# Reading an antibody interface, mutation by mutation

Our target is a Nitrospira protein containing a colicin D immunity protein domain.

Target sequence: MNYRTQLMKRIEALLSGQCSVEEFRENYYYYFLEEVPDDALDDDELYFFGDIQEMLDQTADDLDEEHRKHGWMSNEEYIAWVRKDLEAFLMGKYDPSGKEK

The site is a largely acidic surface of helices and loops, dotted with aromatic side chains. Facing it is an antibody Fv, numbered sequentially along each chain.

Starting design: VH: QVQLKESGPGLVAPSQSLSITCTVSGLSLTFLKVNWVRQPPGKGLEWLGMINGSDIKLYNSTLKSRLSISKDNSKSQIFLKMNSLQTIDDARYYCVRLVRLRKGDVYWGQGTLVTVSA VL: QAVVTQESALTTSPGETVTLTCRSSTGARYNYRGVNWVQEKPDHLFTGLIGARSNRQPGVPARFSGSLIGDKAALTITGAQTEDEAIYFCALPRRRRIVFGGGTKLTVL

The predicted pose of the binder on its target:
């Protein structure tokens, strides 16, 4: 089983509009956490796919001002963020240290 | 302004069940991931499990068979249930928010002491 | 199964700079972006000091800072004060759990 390929298929379905963020949450979050074996990914993959999973916990469709102040994003912002993050990963420029500023 | 407050039974007999409530104020549970953590007397911290805004749950693998986490968004409450208590389960129990990915606020409750005693 | 290691105890004096460290046994996955630092004071009072990406929490004195030193996360107290005598834990969020270090007892004499 190539778990990188399976995770990428789910991300590509999101980015192409084949699934909503809510469908992606159902099909990606649990898969990454429970179906992918501990040793199936290298460190760069683990952080990249893990960041996509973790940001879902700060993503909401009906976002109020209080959550936005705490760094939450809308579904549209999430998709744009994932697209940008994927581009960096594919170009070998993903920084797992998390220095974004 | 976000506050987490635990309440629990205090004293529990061996082999009985524990129920602890975490009450959240200042932010809606609908979008919040919360962790449960305990500290046995004189020891370090142990992660028990979590529930996120979409009711996805994870449990400490060594305790999974005895743990259940649930929530009631309308009451702003998160519940921890643990079955078959032993004296090794003596601890102060906390609900906690930690963040890994983005800059964000870390919240710790004050904890509730649970003693398993005859 | 990851193990997170901290000094068991450190002693410093008021006004001194002291650095506490936190190292994961799986070092390649260890970095400062996810490490949280928490302070335990008497009566089991936990206060979050440093969140993800070395973010100092609101109300935490500027003398506390988080960083990466080699393969270890570090909490530095610049100009330690007597009220900084406490136990300090690091927390490393992992894919399916949070792993805590054993805690460092800091004594300020």
């Amino acid at each position: 089983m190539n778990y990188r390929t399976q995770l990428m298929k789910r991300i590509e379905a999101l980015l192409s509009g084949q699934c909503s963020v809510e469908e992606f949450r159902e099909n990606y979050y649990y898969y990454f956490l429970e179906e992918v074996p501990d040793d199936a990914l290298d460190d760069d993959e683990l952080y990249f796919f893990g960041d996509i999973q973790e940001m879902l916990d700060q993503t909401a469709d009906d976002l109020d001002e209080e959550h936005r102040k705490h760094g939450w994003m809308s579904n549209e912002e999430y998709i744009a963020w994932v697209r940008k993050d994927l581009e960096a990963f594919l170009m070998g420029k993903y920084d797992p240290s998390g220095k974004e500023k | 302004q976000v506050q987490l407050k635990e309440s629990g039974p205090g004293l529990v007999a061996p082999s009985q069940s524990l129920s602890i409530t975490c009450t959240v104020s200042g932010l809606s549970l609908t979008f919040l991931k919360v962790n449960w953590v305990r500290q046995p007397p004189g020891k370090g911290l142990e992660w028990l499990g979590m529930i996120n805004g979409s009711d996805i749950k994870l449990y400490n693998s060594t305790l999974k068979s005895r743990l259940s986490i649930s929530k009631d968004n309308s009451k702003s409450q998160i519940f921890l249930k643990m079955n078959s208590l032993q004296t090794i389960d003596d601890a102060r129990y906390y609900c906690v928010r930690l963040v890994r990915l983005r800059k964000g606020d870390v919240y710790w409750g004050q904890g509730t002491l649970v003693t398993v005693s005859a | 199964q990851a193990v997170v290691t901290q000094e068991s105890a450190l002693t410093t004096s008021p006004g001194e700079t002291v650095t506490l460290t936190c190292r994961s046994s799986t070092g390649a996955r260890y970095n400062y972006r996810g490490v949280n630092w928490v302070q335990e004071k008497p009566d089991h009072l936990f206060t979050g000091l440093i969140g993800a990406r070395s973010n100092r929490q609101p109300g935490v004195p500027a003398r506390f800072s988080g960083s990466l030193i080699g393969d270890k996360a570090a909490l530095t107290i610049t100009g330690a004060q007597t009220e900084d005598e406490a136990i300090y834990f690091c927390a490393l969020p992992r894919r399916r759990r949070i792993v805590f270090g054993g805690g460092t007892k800091l004594t300020v004499l």

At the outset, heavy-chain K33 and R100 form salt bridges with target E54, and light-chain arginines reach target D38, D43 and D51. Everything we see, structures and binding effects alike, is computed: plausible, but unmeasured. Each round starts from the best design so far and is compared with it.

## 1. Heavy-chain F31L

Within the binder, heavy-chain F31L leaves predicted affinity about unchanged. In CDR-H1, phenylalanine lies against target A60, H67 and W72. Leucine keeps the last two and trades A60 for E66, so a smaller hydrophobic group seems adequate. We keep phenylalanine.

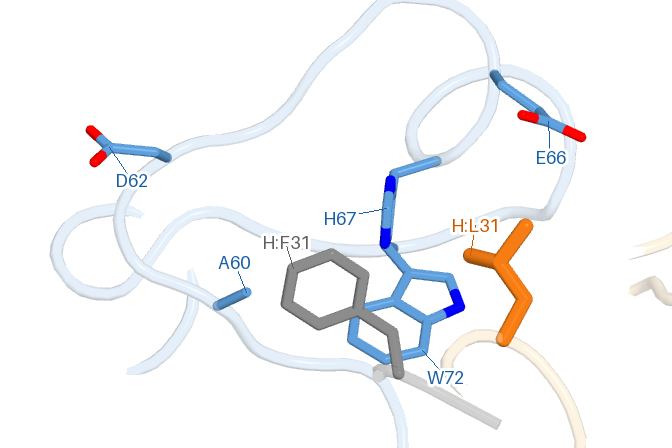
Heavy-chain F31L near target H67 and W72, with the old side chain gray, the new one orange and target residues blue. These views use one predicted model apiece and draw its polar contacts as dashes; some don't hold up in repeat predictions, and the text doesn't count them.

## 2. Heavy-chain R100P

The heavy-chain R100P variant is predicted to bind about as strongly. This CDR-H3 arginine pairs with target E54 and hydrogen-bonds to the G50 backbone, whereas proline merely grazes Q58. The binder shifts, and new CDR-H1 contacts with target E66, H70 and W72 may compensate. Arginine stays.

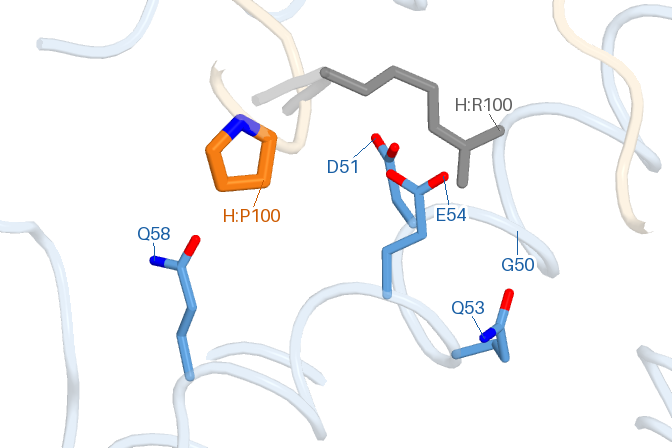
Heavy-chain R100P beside target G50, E54 and Q58.

## 3. Heavy-chain S54F

Should heavy-chain S54F be adopted, we expect the target to be held more tightly. Serine in CDR-H2 hardly reaches target R25, while phenylalanine rests against both R25 and D57. The broad ring probably covers surface that serine leaves open. We carry this mutation forward.

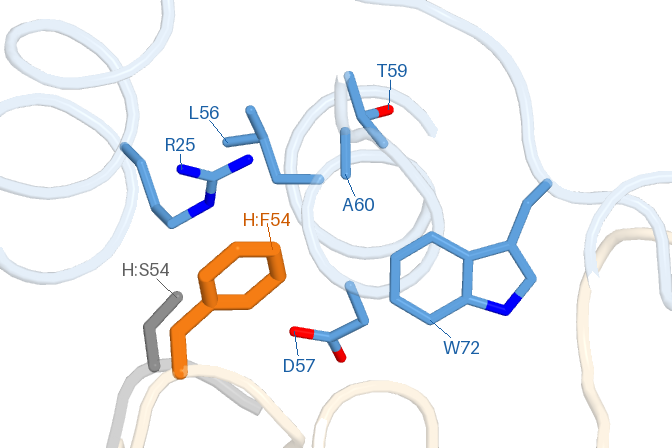
Heavy-chain S54F beside target R25 and D57.

## 4. Light-chain R94K

When you put light-chain R94K into the binder, predicted affinity holds. The CDR-L3 arginine hydrogen-bonds to target Y47, and lysine finds no lasting partner. But the backbone of light-chain Y30 picks up a bond to Y47, perhaps offsetting the loss. We retain arginine.

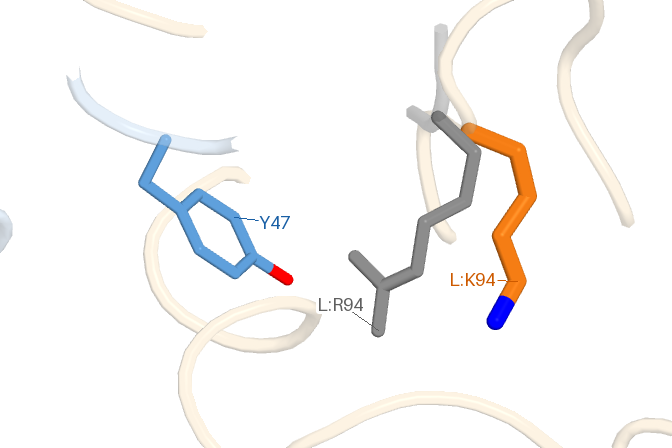
Light-chain R94K near target Y47.

## 5. Light-chain T26I

The light-chain T26I change makes little difference to computed affinity. Threonine and isoleucine both just brush target D43 from CDR-L1, so their different polarity probably has little to act on. The best design so far stands.

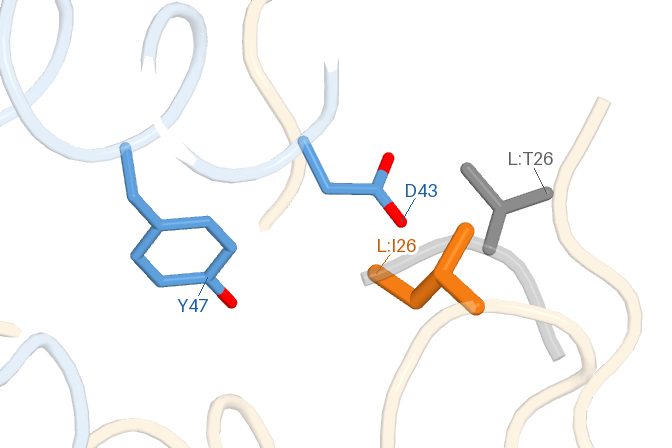
Light-chain T26I near target D43 and Y47.

## 6. Light-chain R96S

The light-chain R96S variant is predicted to bind more strongly. Serine gives up arginine's salt bridge to target D38 and its bond to the L33 backbone, but stays against L33 and hydrogen-bonds to Q53. A small polar group may fit better in this arginine-crowded CDR-L3, even opposite an acidic target. We keep serine.

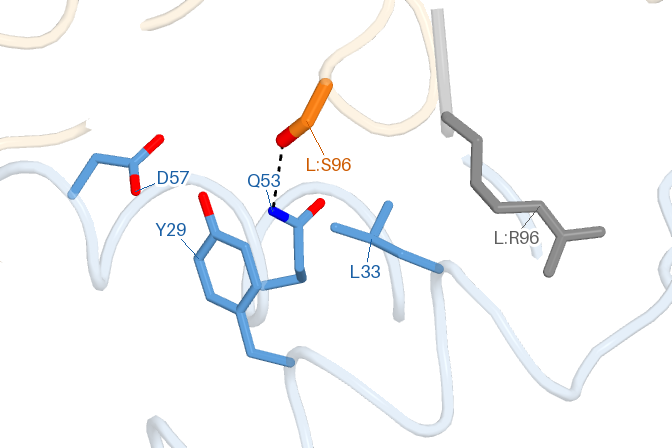
Light-chain R96S near target L33 and Q53, with the old binder overlaid on the new pose.

## 7. Heavy-chain F54H and R102P, light-chain R33L

Should heavy-chain F54H and R102P be adopted with light-chain R33L, the modelled hold stays about equally tight. Histidine preserves the ring's contacts, adding target W72 and bonds to the D57 and T59 backbone. Proline trades target M55 and G71 for H70, and leucine forfeits the salt bridge to target D51. Gains and losses may cancel, and we take none forward.

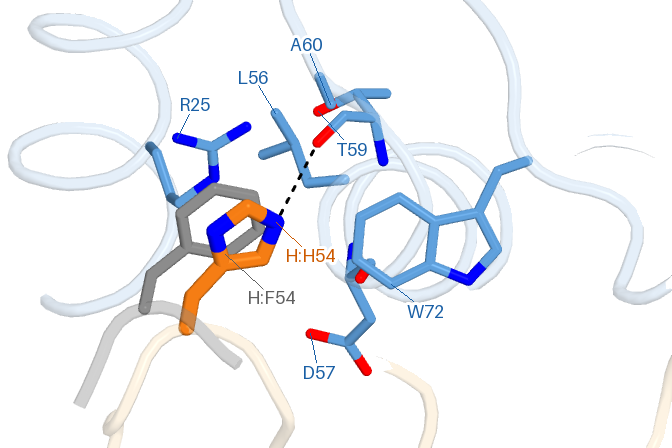
Heavy-chain F54H among target R25, D57, T59 and W72.

## 8. Heavy-chain S28Q, F31D and F54V

When you put heavy-chain S28Q, F31D and F54V together, predicted affinity falls. Glutamine loses a faint contact with target H67. Aspartate hydrogen-bonds to H67 but brings negative charge to an acidic surface. Valine loses target D57 and scarcely reaches R25. Either the charge or the missing rings could be responsible, and we drop all three.

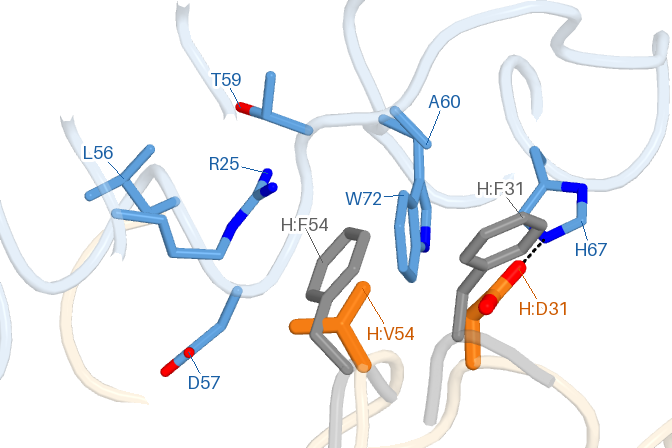
Heavy-chain F31D and F54V with target R25, D57, H67 and W72.

## 9. Heavy-chain S28T, N52V and I56L

Together, heavy-chain S28T, N52V and I56L sharply decrease predicted affinity. Threonine gains hydrogen bonds to target H67, but valine cannot make asparagine's bond to target D57. Leucine moves from target R25 and Y29 to Y30, L33 and E34. The binder shifts, pulling heavy-chain F54 off its partners. Disrupting CDR-H2 is a plausible cause, though no mutation is isolated. We discard the set.

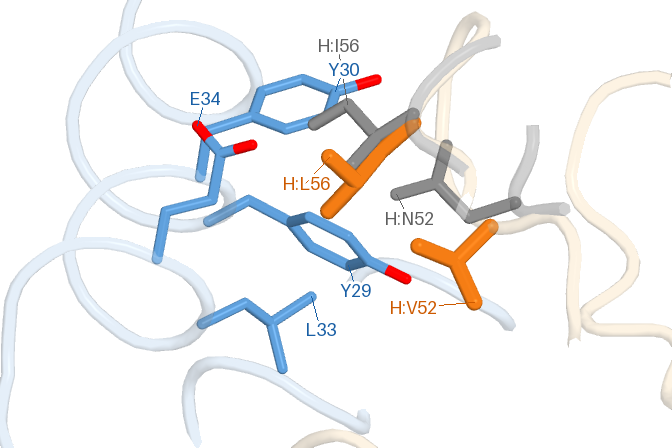
Heavy-chain I56L and N52V near target Y29, Y30, L33 and E34, with the old binder superimposed on the new pose.

## 10. Heavy-chain F54L, light-chain R53Q and R97L

The variant with heavy-chain F54L and light-chain R53Q and R97L is expected to bind less strongly. Leucine 54 keeps target D57 and swaps R25 for W72. In CDR-L2, glutamine lets go of target G98, while leucine 97 in CDR-L3 loses the salt bridge to target E34. The binder also shifts. Losing positive charge may matter here, and we leave these behind.

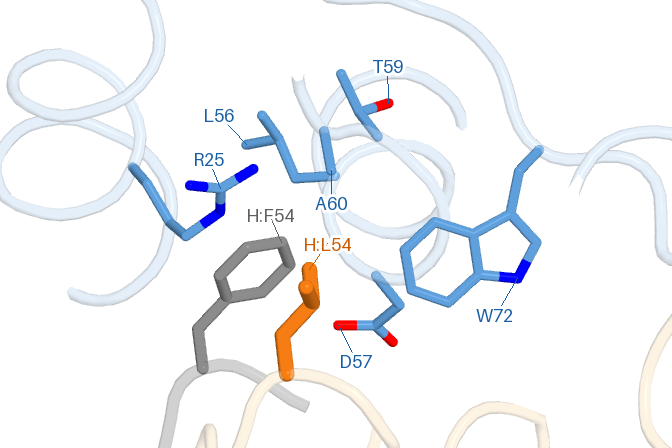
Heavy-chain F54L beside target R25, D57 and W72.

## 11. Heavy-chain K33A and F54L, light-chain R97L

Should heavy-chain K33A and F54L be adopted with light-chain R97L, the target is predicted to be held more weakly. The leucines behave as before, and alanine removes the CDR-H1 salt bridge to target D57. Again the binder moves. The two mutations shared with the last round become suspects, but we cannot separate them. Nothing is kept.

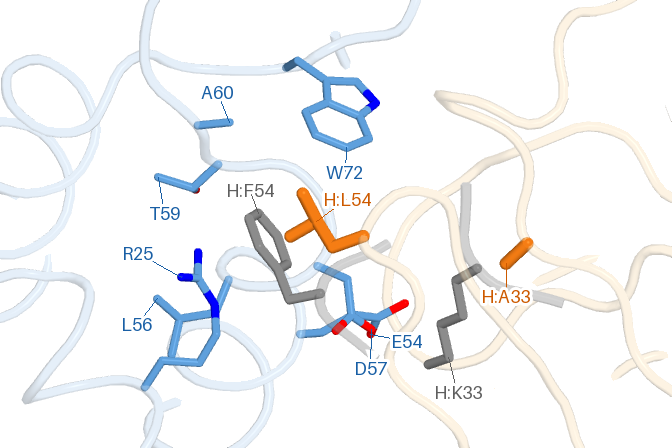
Heavy-chain F54L and K33A with target R25, E54, D57 and W72.

## 12. Light-chain R33A

When you put light-chain R33A into the binder, computed affinity holds. Alanine loses the salt bridge to target D51 yet stays against P96 and S97, and light-chain R53 takes over the bond to the P96 backbone. With leucine also tolerated in round 7, this CDR-L1 charge looks dispensable. Still, with no gain, arginine remains.

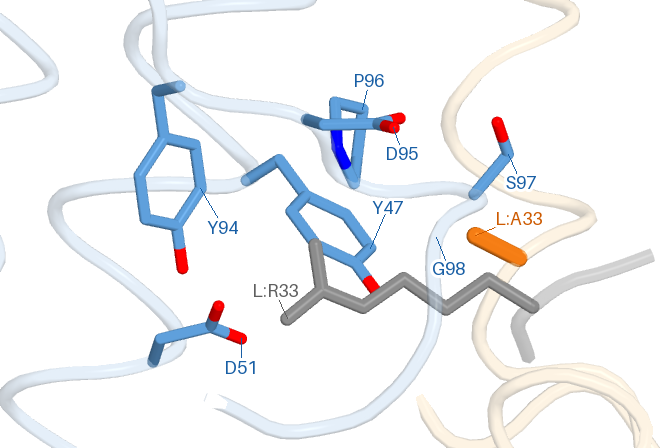
Light-chain R33A beside target D51, P96 and S97.

## 13. Heavy-chain S28P, light-chain Y30R and R53A

Combining heavy-chain S28P with light-chain Y30R and R53A leaves predicted affinity much the same. Proline makes no steady contact, and alanine releases target G98. Arginine 30 replaces tyrosine's broad contact with target D43, Y47 and P96 by a salt bridge to D44, where tyrosine had a hydrogen bond. Charge may be making up for lost surface. We adopt none of them here.

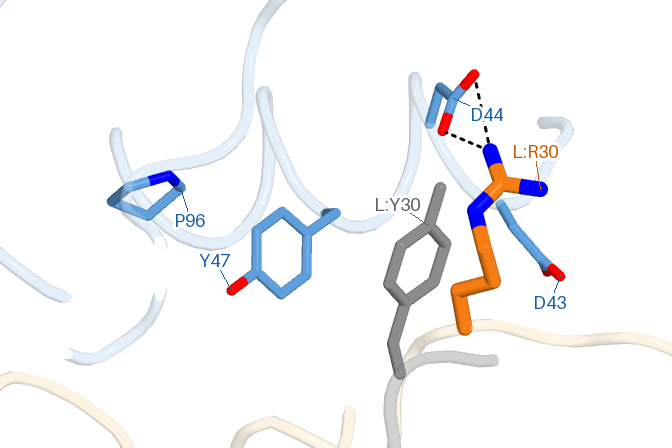
Light-chain Y30R near target D43, D44, Y47 and P96.

## 14. Heavy-chain G26I

The heavy-chain G26I variant is predicted to bind about as strongly. Glycine only skims target E66, and isoleucine finds no steady partner, so the extra bulk seems to fall outside the interface. Glycine stays.

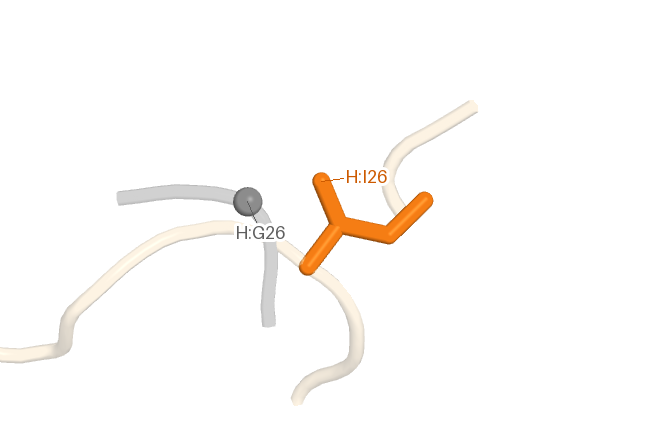
Heavy-chain G26I, with no target residue close enough to draw.

## 15. Heavy-chain K103R

Should heavy-chain K103R be adopted, we expect a similar hold on the target. This CDR-H3 lysine grazes target K101, and arginine makes no lasting contact. Swapping positive groups at the fringe apparently changes little, so we keep lysine.

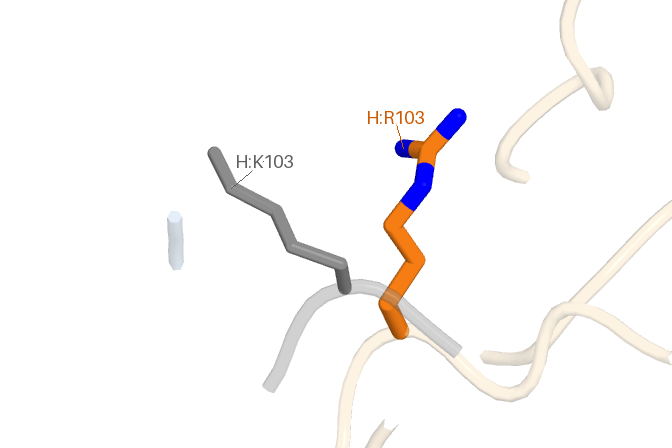
Heavy-chain K103R, with the old binder overlaid on the new pose and no target residue near enough to show.

## 16. Light-chain R97Y

When you put light-chain R97Y into the binder, predicted affinity falls steeply. Tyrosine loses the salt bridge to target E34 and only brushes D38. Heavy-chain R100 also loses its bridge to target D51, and light-chain S96 its bond to Q53. Here we have a single mutation, and together with both R97L rounds it suggests this position needs its positive charge. Arginine stays.

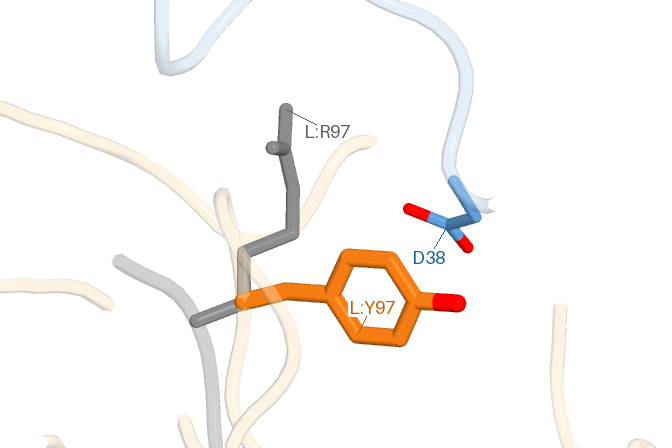
Light-chain R97Y near target D38, with the old binder laid over the new pose.

## 17. Heavy-chain S28P and R102H, light-chain N31I

Within the binder, heavy-chain S28P and R102H with light-chain N31I increase predicted affinity. Neither proline nor isoleucine has a steady target contact, and histidine exchanges target M55 and G71 for glancing contact with Q58 and H70. These contacts don't explain the gain. It may be indirect, since heavy-chain F31 trades target W72 for E66 and H70, and heavy-chain L58 meets target E34. All three go forward.

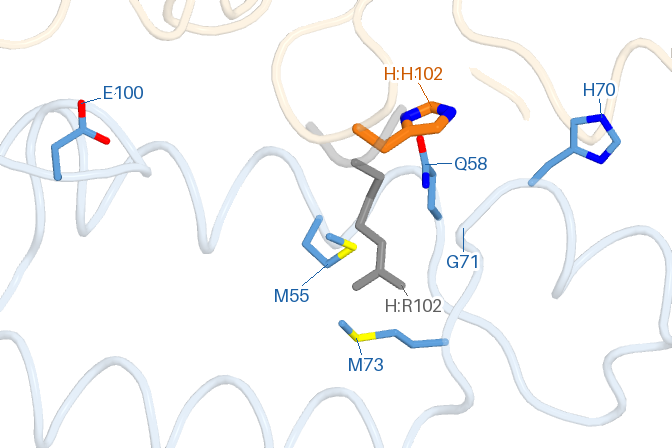
Heavy-chain R102H near target M55, Q58, H70 and G71.

## 18. Heavy-chain F31L and K33G, light-chain R94H

The variant with heavy-chain F31L and K33G and light-chain R94H is expected to bind less strongly. Leucine keeps target H67 but trades E66 and H70 for W72. Glycine removes the salt bridges to target E54 and D57, histidine reduces the bridge to target D38 to a hydrogen bond, and the binder shifts. Since F31L alone was tolerated earlier, the lost charges are likelier causes. We set these aside.

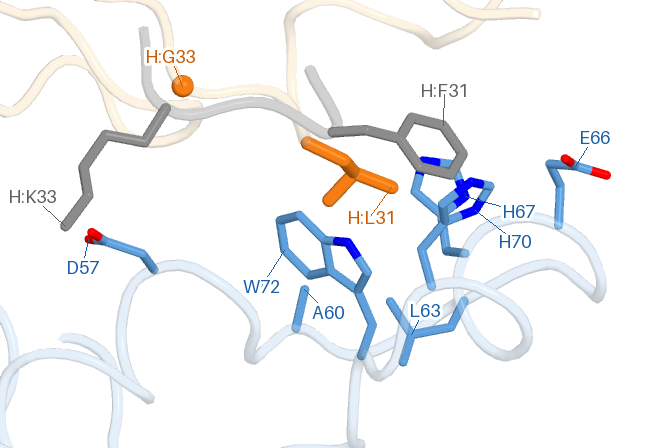
Heavy-chain F31L and K33G with target D57, E66, H67, H70 and W72.

## What this target wants

The best design overall comes from round 17. It carries heavy-chain S28P, S54F and R102H and light-chain N31I and R96S. Its modelled interface is confident, and its predicted binding is far better than at the start.

Final design: VH: QVQLKESGPGLVAPSQSLSITCTVSGLPLTFLKVNWVRQPPGKGLEWLGMINGFDIKLYNSTLKSRLSISKDNSKSQIFLKMNSLQTIDDARYYCVRLVRLHKGDVYWGQGTLVTVSA VL: QAVVTQESALTTSPGETVTLTCRSSTGARYIYRGVNWVQEKPDHLFTGLIGARSNRQPGVPARFSGSLIGDKAALTITGAQTEDEAIYFCALPRRSRIVFGGGTKLTVL

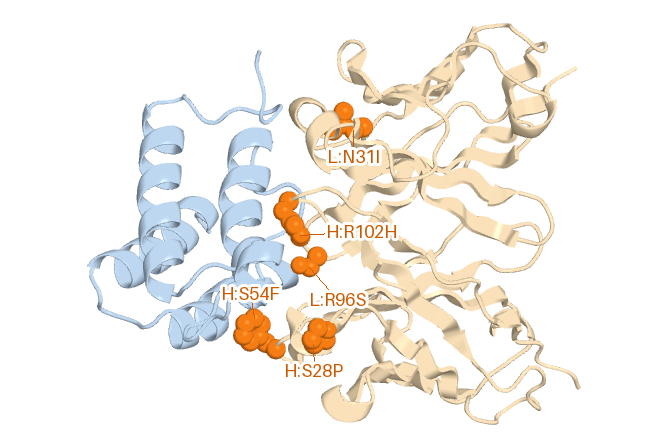
The final complex, with the target pale blue, the binder pale orange and the mutated side chains as orange spheres.

On the heavy chain, the predictions favor a ring at 54, against target R25 and D57, and a hydrophobic side chain at 31, by target H67. They also favor keeping K33 opposite target E54 and D57, N52 bonded to D57, and I56 against Y29, although those three were changed only in combinations.

On the light chain, they favor a small polar serine at 96, reaching target Q53, and arginine at 97. That arginine's bridge to target E34 is not evident in the final model, so its role remains an inference. Light-chain R94 and R95 pair with target D38, and Y30 covers target D43 and Y47.

Charge counts selectively: light-chain R33 and heavy-chain R100 can each be replaced at little predicted cost. The predictions argue against tyrosine at light-chain 97, stripping several salt bridges at once, and combinations that dislodge CDR-H2, and they show little reward for changing side chains at the fringe one at a time.